Designing a minibinder for a basic patch on a DUF3489 protein

How does a small protein grip a surface crowded with arginine and lysine? These side chains end in positive charges but have long, greasy stems, so a partner faces both charge and shape, and must compete with water. The site here lies on a DUF3489 domain-containing protein from Erythrobacteraceae.

Target sequence: MTKTKEKKLNSSKANAKRKTKASIVEGLLAREDGASLDAIGKSTGWQTHSSRAFLTGLRKKGCELVRYKDGQGASIYKLTSRNVDEGTS

Starting binder, a helical protein of 63 residues: SMSEAEIEREFRELIDELENAPKGERDGIIYELAYLMEQNPGSPAIARNVARFLEVLKRVLDQ

Backbone model:
């Protein structure tokens, strides 16, 4: 019996409903206030360098991100255009 | 797409971050800098700041 297979198949569909760390970060970046590297790290458990690599990866996939300083001097990244057609970069 | 002003601001800010970064953060900052250069190969903003970038990069790699 492949109970794990059936659960994996249904879990794959259910996993599409679960937030991945990447999806959580994309949601933060889409907010009006954007997200700092600290906020990304707190949401994901990623070290700062992993957060930067993820952001660069988004830009390489064709997503438009802006980066600016907030009133506290922290660097904020904000998603301004999402390219969801994967295979263009 | 980024304006020349946005490119210059990001590039300069990332160079400053690289200069002050702990060793474990350097690779991520270098990747962001490399992205800006790759995507903006004829940018006057990059050209104006590349000497500073190379100076900072050399200094941090010598540590």
């Amino acid at each position: 019996m492949t109970k794990t297979k059936e659960k994996k198949l249904n879990s794959s569909k259910a996993n599409a409903k679960r937030k991945t760390k990447a999806s959580i970060v994309e949601g933060l970046l889409a907010r009006e206030d954007g997200a700092s590297l600290d906020a990304i790290g707190k949401s994901t458990g990623w070290q700062t360098h992993s957060s930067r690599a993820f952001l660069t990866g988004l830009r390489k996939k064709g997503c438009e991100l802006v980066r600016y300083k907030d009133g506290q001097g922290a660097s904020i990244y904000k998603l301004t255009s999402r390219n969801v057609d994967e295979g263009t970069s | 797409s980024m304006s020349e002003a946005e490119i210059e601001r990001e590039f300069r800010e990332l160079i400053d971050e690289l200069e002050n970064a702990p060793k474990g953060e350097r690779d991520g900052i270098i990747y962001e800098l490399a992205y800006l250069m790759e995507q903006n190969p004829g940018s006057p903003a990059i050209a104006r700041n590349v000497a500073r970038f190379l100076e900072v990069l050399k200094r941090v790699l010598d540590q």

All structures and binding effects here are computed, not measured. Each design is compared with the parent, the best design so far. Swaps always name binder residues.

What happens with L14->I + E17->Q + E32->S? L14 rests on target R67, E17 pairs with target R52 and R67, and E32 engages target R52 and Y77. The design scores below the parent and has no reliable pose. Losing acids may matter, but the swaps cannot be separated.

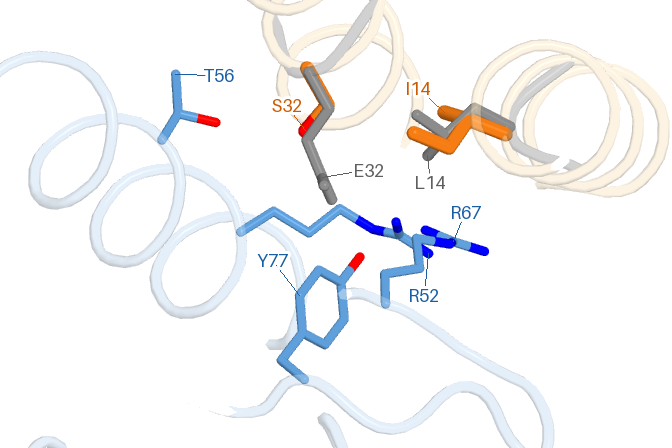
E32->S and L14->I overlaid on the parent's pose near target R52, R67 and Y77, with old side chains gray, new ones orange and target residues blue. Throughout, dashed lines are the polar contacts of just the one model drawn; the discussion ignores those that don't recur across predictions.

How does E13->D + G24->I + I29->L fare? E13 pairs with target R67, G24 grazes target H49, and I29 leans on target R52. Binding is predicted to improve greatly, and this becomes the parent. D13 forms salt bridges with both R67 and target K69, I24 packs against H49, and L29 keeps the R52 contact. Added charge pairing and burial could both contribute, though some of binder E17's polar contacts disappear.

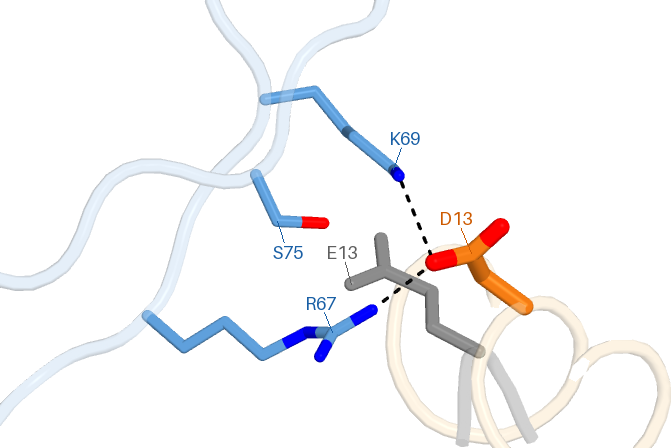
E13->D beside target R67, K69 and S75.

What does L14->K do, where the leucine lies against target R67? It is predicted to be very harmful, and no dependable pose emerges. Lysine probably offers a poorer packing surface, and its charge may repel the arginine.

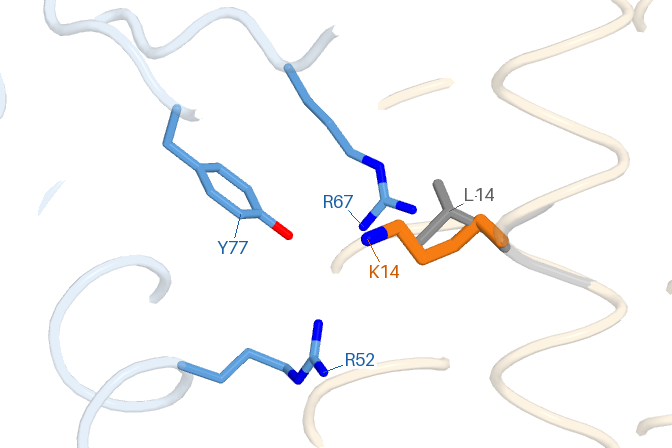
L14->K overlaid on the parent's pose near target R52, R67 and Y77.

What about E10->D + L29->V + E32->Y? E10 pairs with target R67, L29 touches target R52, and E32 now bridges to target R52, R59 and R67. By the model, this design is far less likely to bind, and its placement is uncertain. Removing so well connected an acid as E32 is one plausible cause.

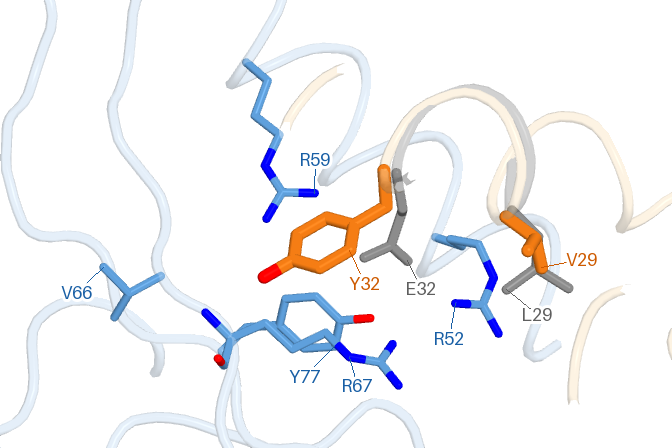
E32->Y and L29->V overlaid on the parent's pose near target R52, R59, R67 and Y77.

How does Y31->M compare, given that the tyrosine covers target T56 and K60? It is inferior by the score. Methionine keeps T56 but loses K60, suggesting that tyrosine's broad ring covers this patch better.

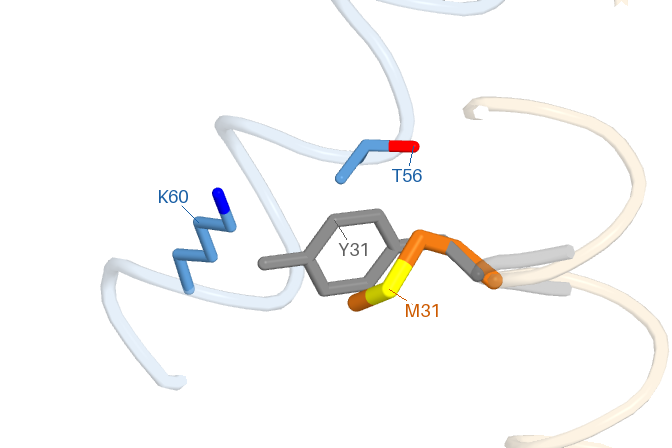
Y31->M beside target T56 and K60.

What comes of E10->D + L29->M + Y35->R? These positions meet target R67, R52 and R59, respectively. The swaps are predicted to impair binding severely, leaving no trustworthy pose. A shortened acid may lack reach, and the new arginine may repel R59, but neither idea is tested alone.

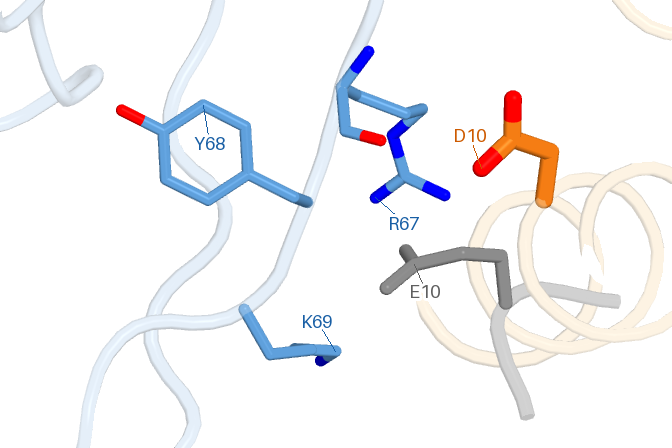
E10->D near target R67, Y68 and K69.

What if E10->L replaces the glutamate paired with target R67? The design scores far below the parent, with no settled pose. Leucine could cover an arginine's stem but cannot balance its charge, so the salt bridge probably matters.

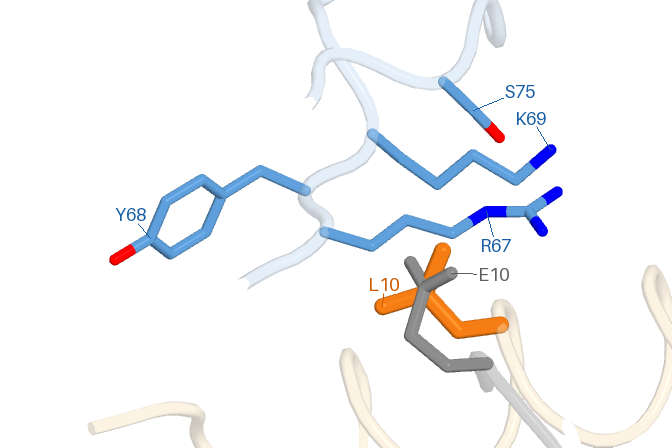
E10->L near target R67, Y68, K69 and S75.

Where does M2->E + L14->T + E32->L lead? M2 only brushes target R67, L14 packs against it, and E32 pairs with it and neighboring arginines. The result is predicted to be very harmful, and the model cannot place the binder reliably. An acid near the chain's start apparently cannot offset the other changes.

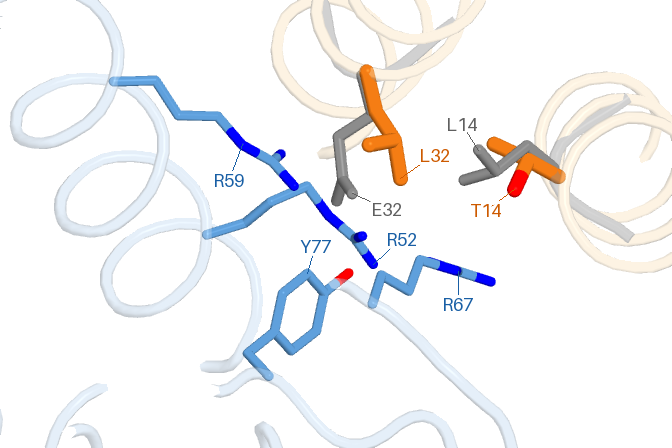
E32->L and L14->T overlaid on the parent's pose near target R52, R59, R67 and Y77.

How about L14->D + I24->V + E32->M? L14 and I24 lie on target R67 and H49, while E32 sits among the target's arginines. This design is far inferior by the score and lacks a credible pose. Net charge is unchanged, which suggests that the placement of acids and greasy groups matters.

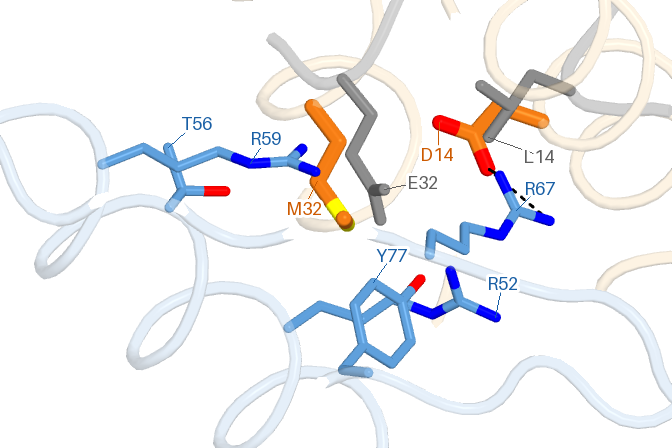
E32->M and L14->D near target R52, R59, R67 and Y77.

What follows from E10->Y + D13->Q + L14->F? All the old residues contact target R67, and D13 also pairs with target K69. Binding is much less likely, by the model, and no firm pose appears. Lost charge and crowding by the rings are both possible explanations.

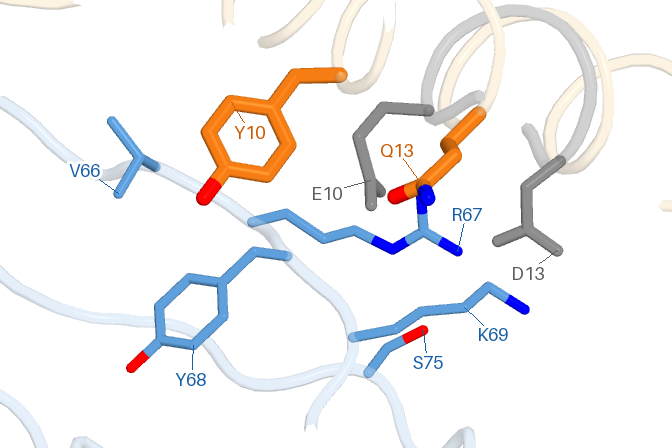
E10->Y and D13->Q near target R67, Y68, K69 and S75.

What is the effect of E25->R + L29->F + E32->V? All the old residues touch target R52, the glutamates through salt bridges. The design scores far below the parent, and its pose is unresolved. Reversing one charge and deleting another probably leaves R52 in unfavorable surroundings.

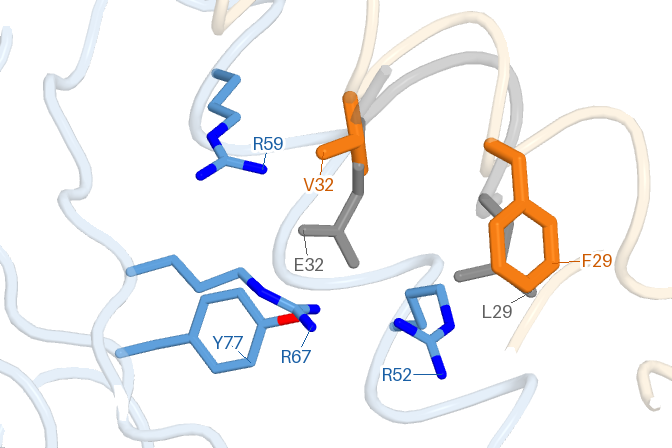
E32->V and L29->F overlaid on the parent's pose near target R52, R59, R67 and Y77.

What does G28->A change, where glycine scarcely reaches target R52? It is predicted to improve binding greatly and joins the parent. The new methyl group packs against R52, binder E17 regains its salt bridge to that arginine, and binder E32 gives up R52 while packing against target R59. Alanine probably fills a small gap and may also steady the helix.

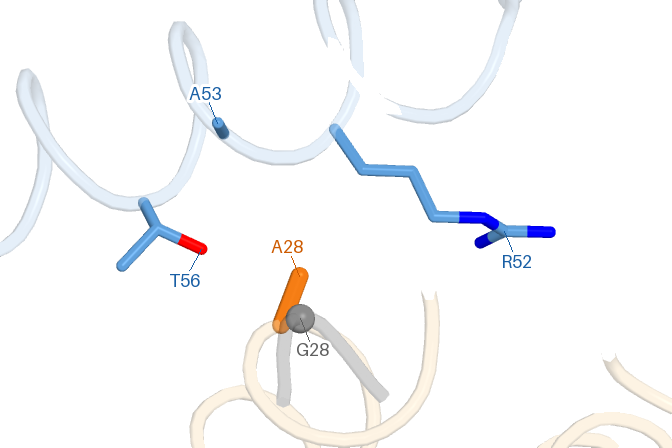
G28->A beside target R52, A53 and T56.

How does S1->D + Y31->M + Y35->H perform? S1 has no lasting contact, Y31 spans target T56, R59 and K60, and Y35 rests on R59. The design is much inferior by the score. D1 stays out of contact, M31 misses R59, and H35 packs against R59 and hydrogen-bonds to it. That bond apparently cannot make up for replacing the tyrosines.

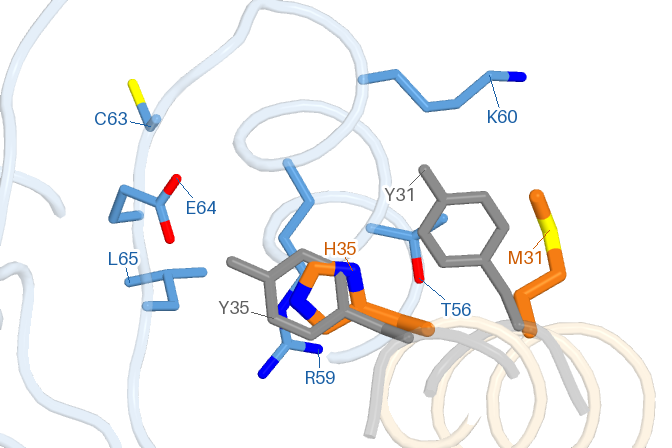
Y31->M and Y35->H near target T56, R59 and K60.

What about E10->Q + I24->L + A28->L? E10 contacts target R67 and Y68, I24 target H49, and A28 target R52. Together the swaps are predicted to impair binding sharply, with no convincing pose. Glutamine lacks the charge, and leucine may overfill position 28, but the causes remain entangled.

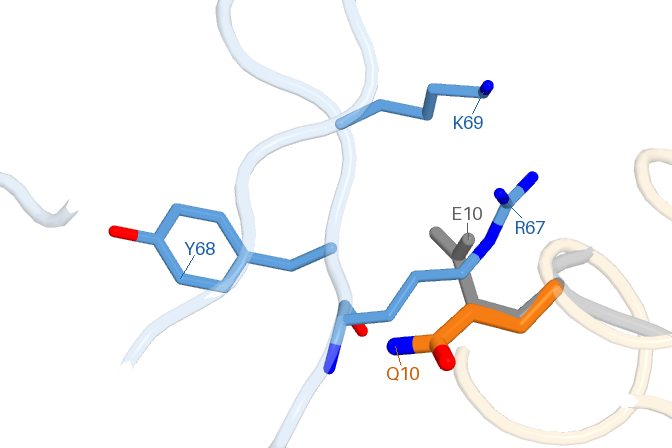
E10->Q overlaid on the parent's pose near target R67, Y68 and K69.

What happens with N20->R + R26->H + A51->S, at binder positions with no steady hold on the target? The design scores above the parent and replaces it. The new residues make no steady contact either, although binder E10 now packs against target K69. The contacts do not readily explain the gain.

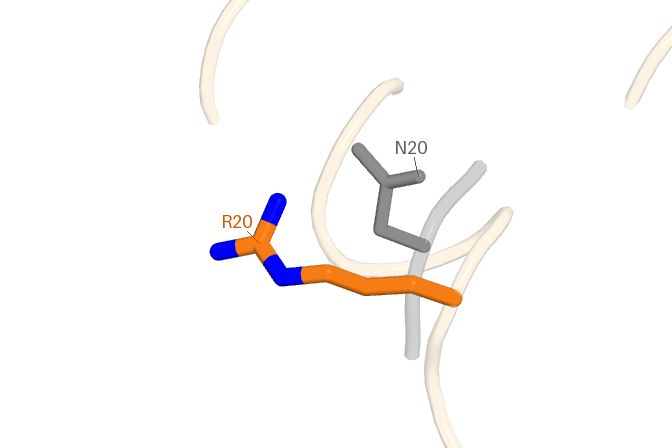
N20->R, with no target residue close enough to draw.

How does E25->M + L29->K + Y31->F turn out? E25 meets target T48, H49 and R52, L29 touches R52, and Y31 covers target T56, R59 and K60. By the model, the design is less likely to bind. It adopts a different pose, with M25 and K29 out of steady contact and F31 on H49. Extra positive charge near R52 may disfavor the old arrangement.

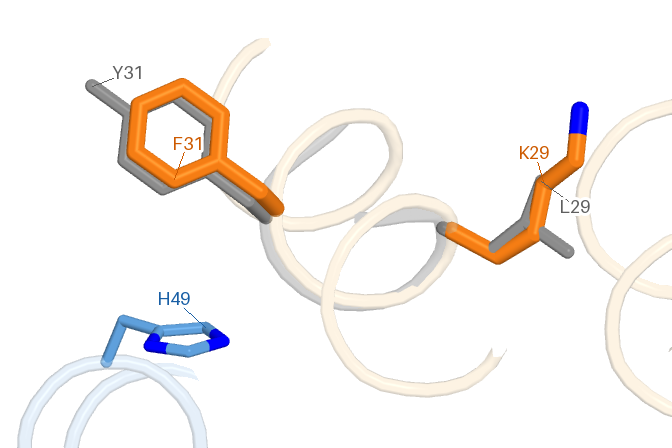
Y31->F and L29->K, with the parent overlaid on the new pose beside target H49.

What does E6->Q do, given that E6 has no stable target contact? It is predicted to be harmful. Q6 makes none either, while binder E10 gains packing on target R67. The contacts leave this unexplained, though weaker long-range attraction is possible.

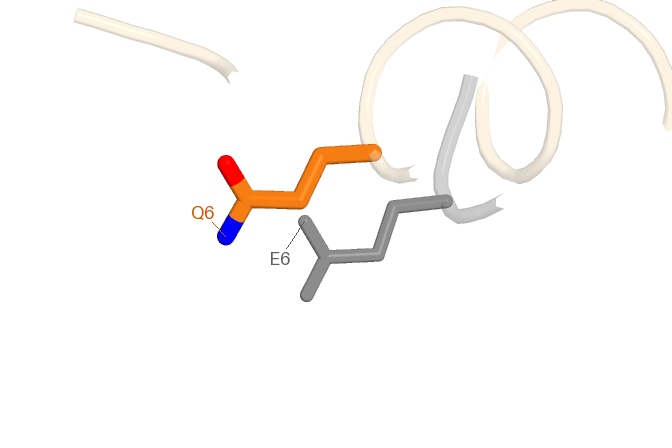
E6->Q, with no target residue close enough to draw.

What of L14->I alone, where leucine packs against target R67? It scores far below the parent. The pose shifts, I14 meets target R52 instead, and binder D13 loses its salt bridges to R67 and target K69. Since these side chains are isomers, leucine's particular shape seems to matter.

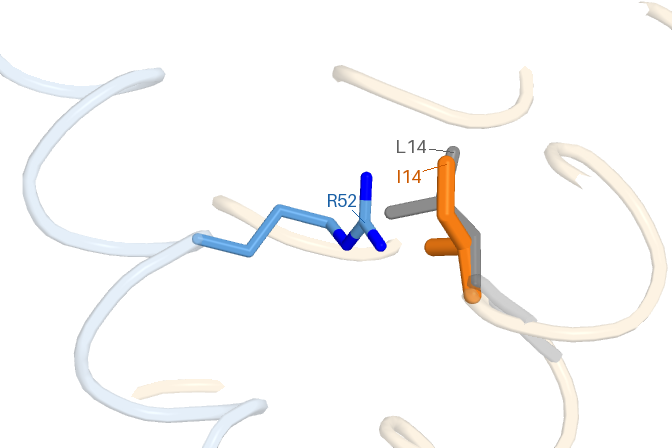
L14->I, with the parent overlaid on the new pose beside target R52.

And E32->S alone, where glutamate pairs with target R59 and hydrogen-bonds to target Y77? It is predicted to be very harmful, and the binder finds no reliable pose. Serine is short and neutral, and every replacement tried here drops the charge, so an acid is probably important.

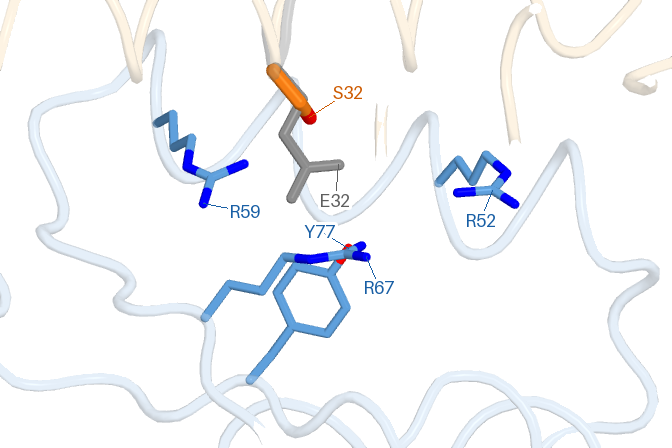
E32->S overlaid on the parent's pose near target R52, R59, R67 and Y77.

The best design overall carries E13->D + N20->R + G24->I + R26->H + G28->A + I29->L + A51->S. It scores far above the start, and its interface is predicted with confidence.

Final sequence: SMSEAEIEREFRDLIDELERAPKIEHDALIYELAYLMEQNPGSPAIARNVSRFLEVLKRVLDQ

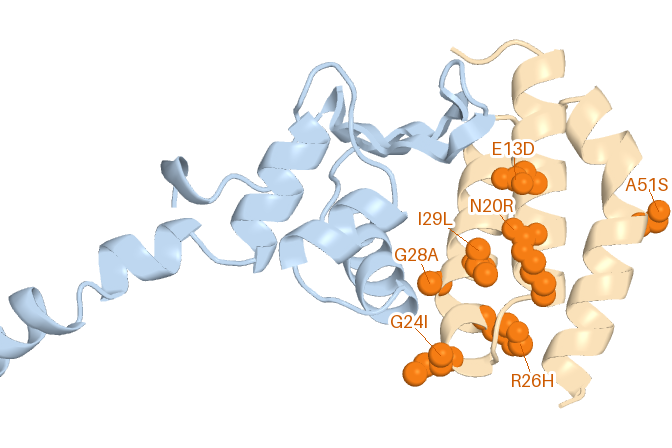
The final complex, with the target pale blue, the binder pale orange and changed side chains as orange spheres.

What does this target want? The predictions favor acids placed against its basic residues: binder E10 and D13 at target R67 and K69, binder E17 and E25 at target R52, and binder E32 at target R59 and Y77. Single swaps support E10 and E32 most directly.

They also favor fitted packing: binder L14 on target R67, a small A28 on target R52, and Y31 across target T56, R59 and K60. Binder I24 on target H49, L29 on R52 and Y35 on R59 complete the surface, though none is tested alone. The predictions argue against neutralizing the acids, putting positive charge beside the target's arginines, or treating similar greasy side chains as interchangeable.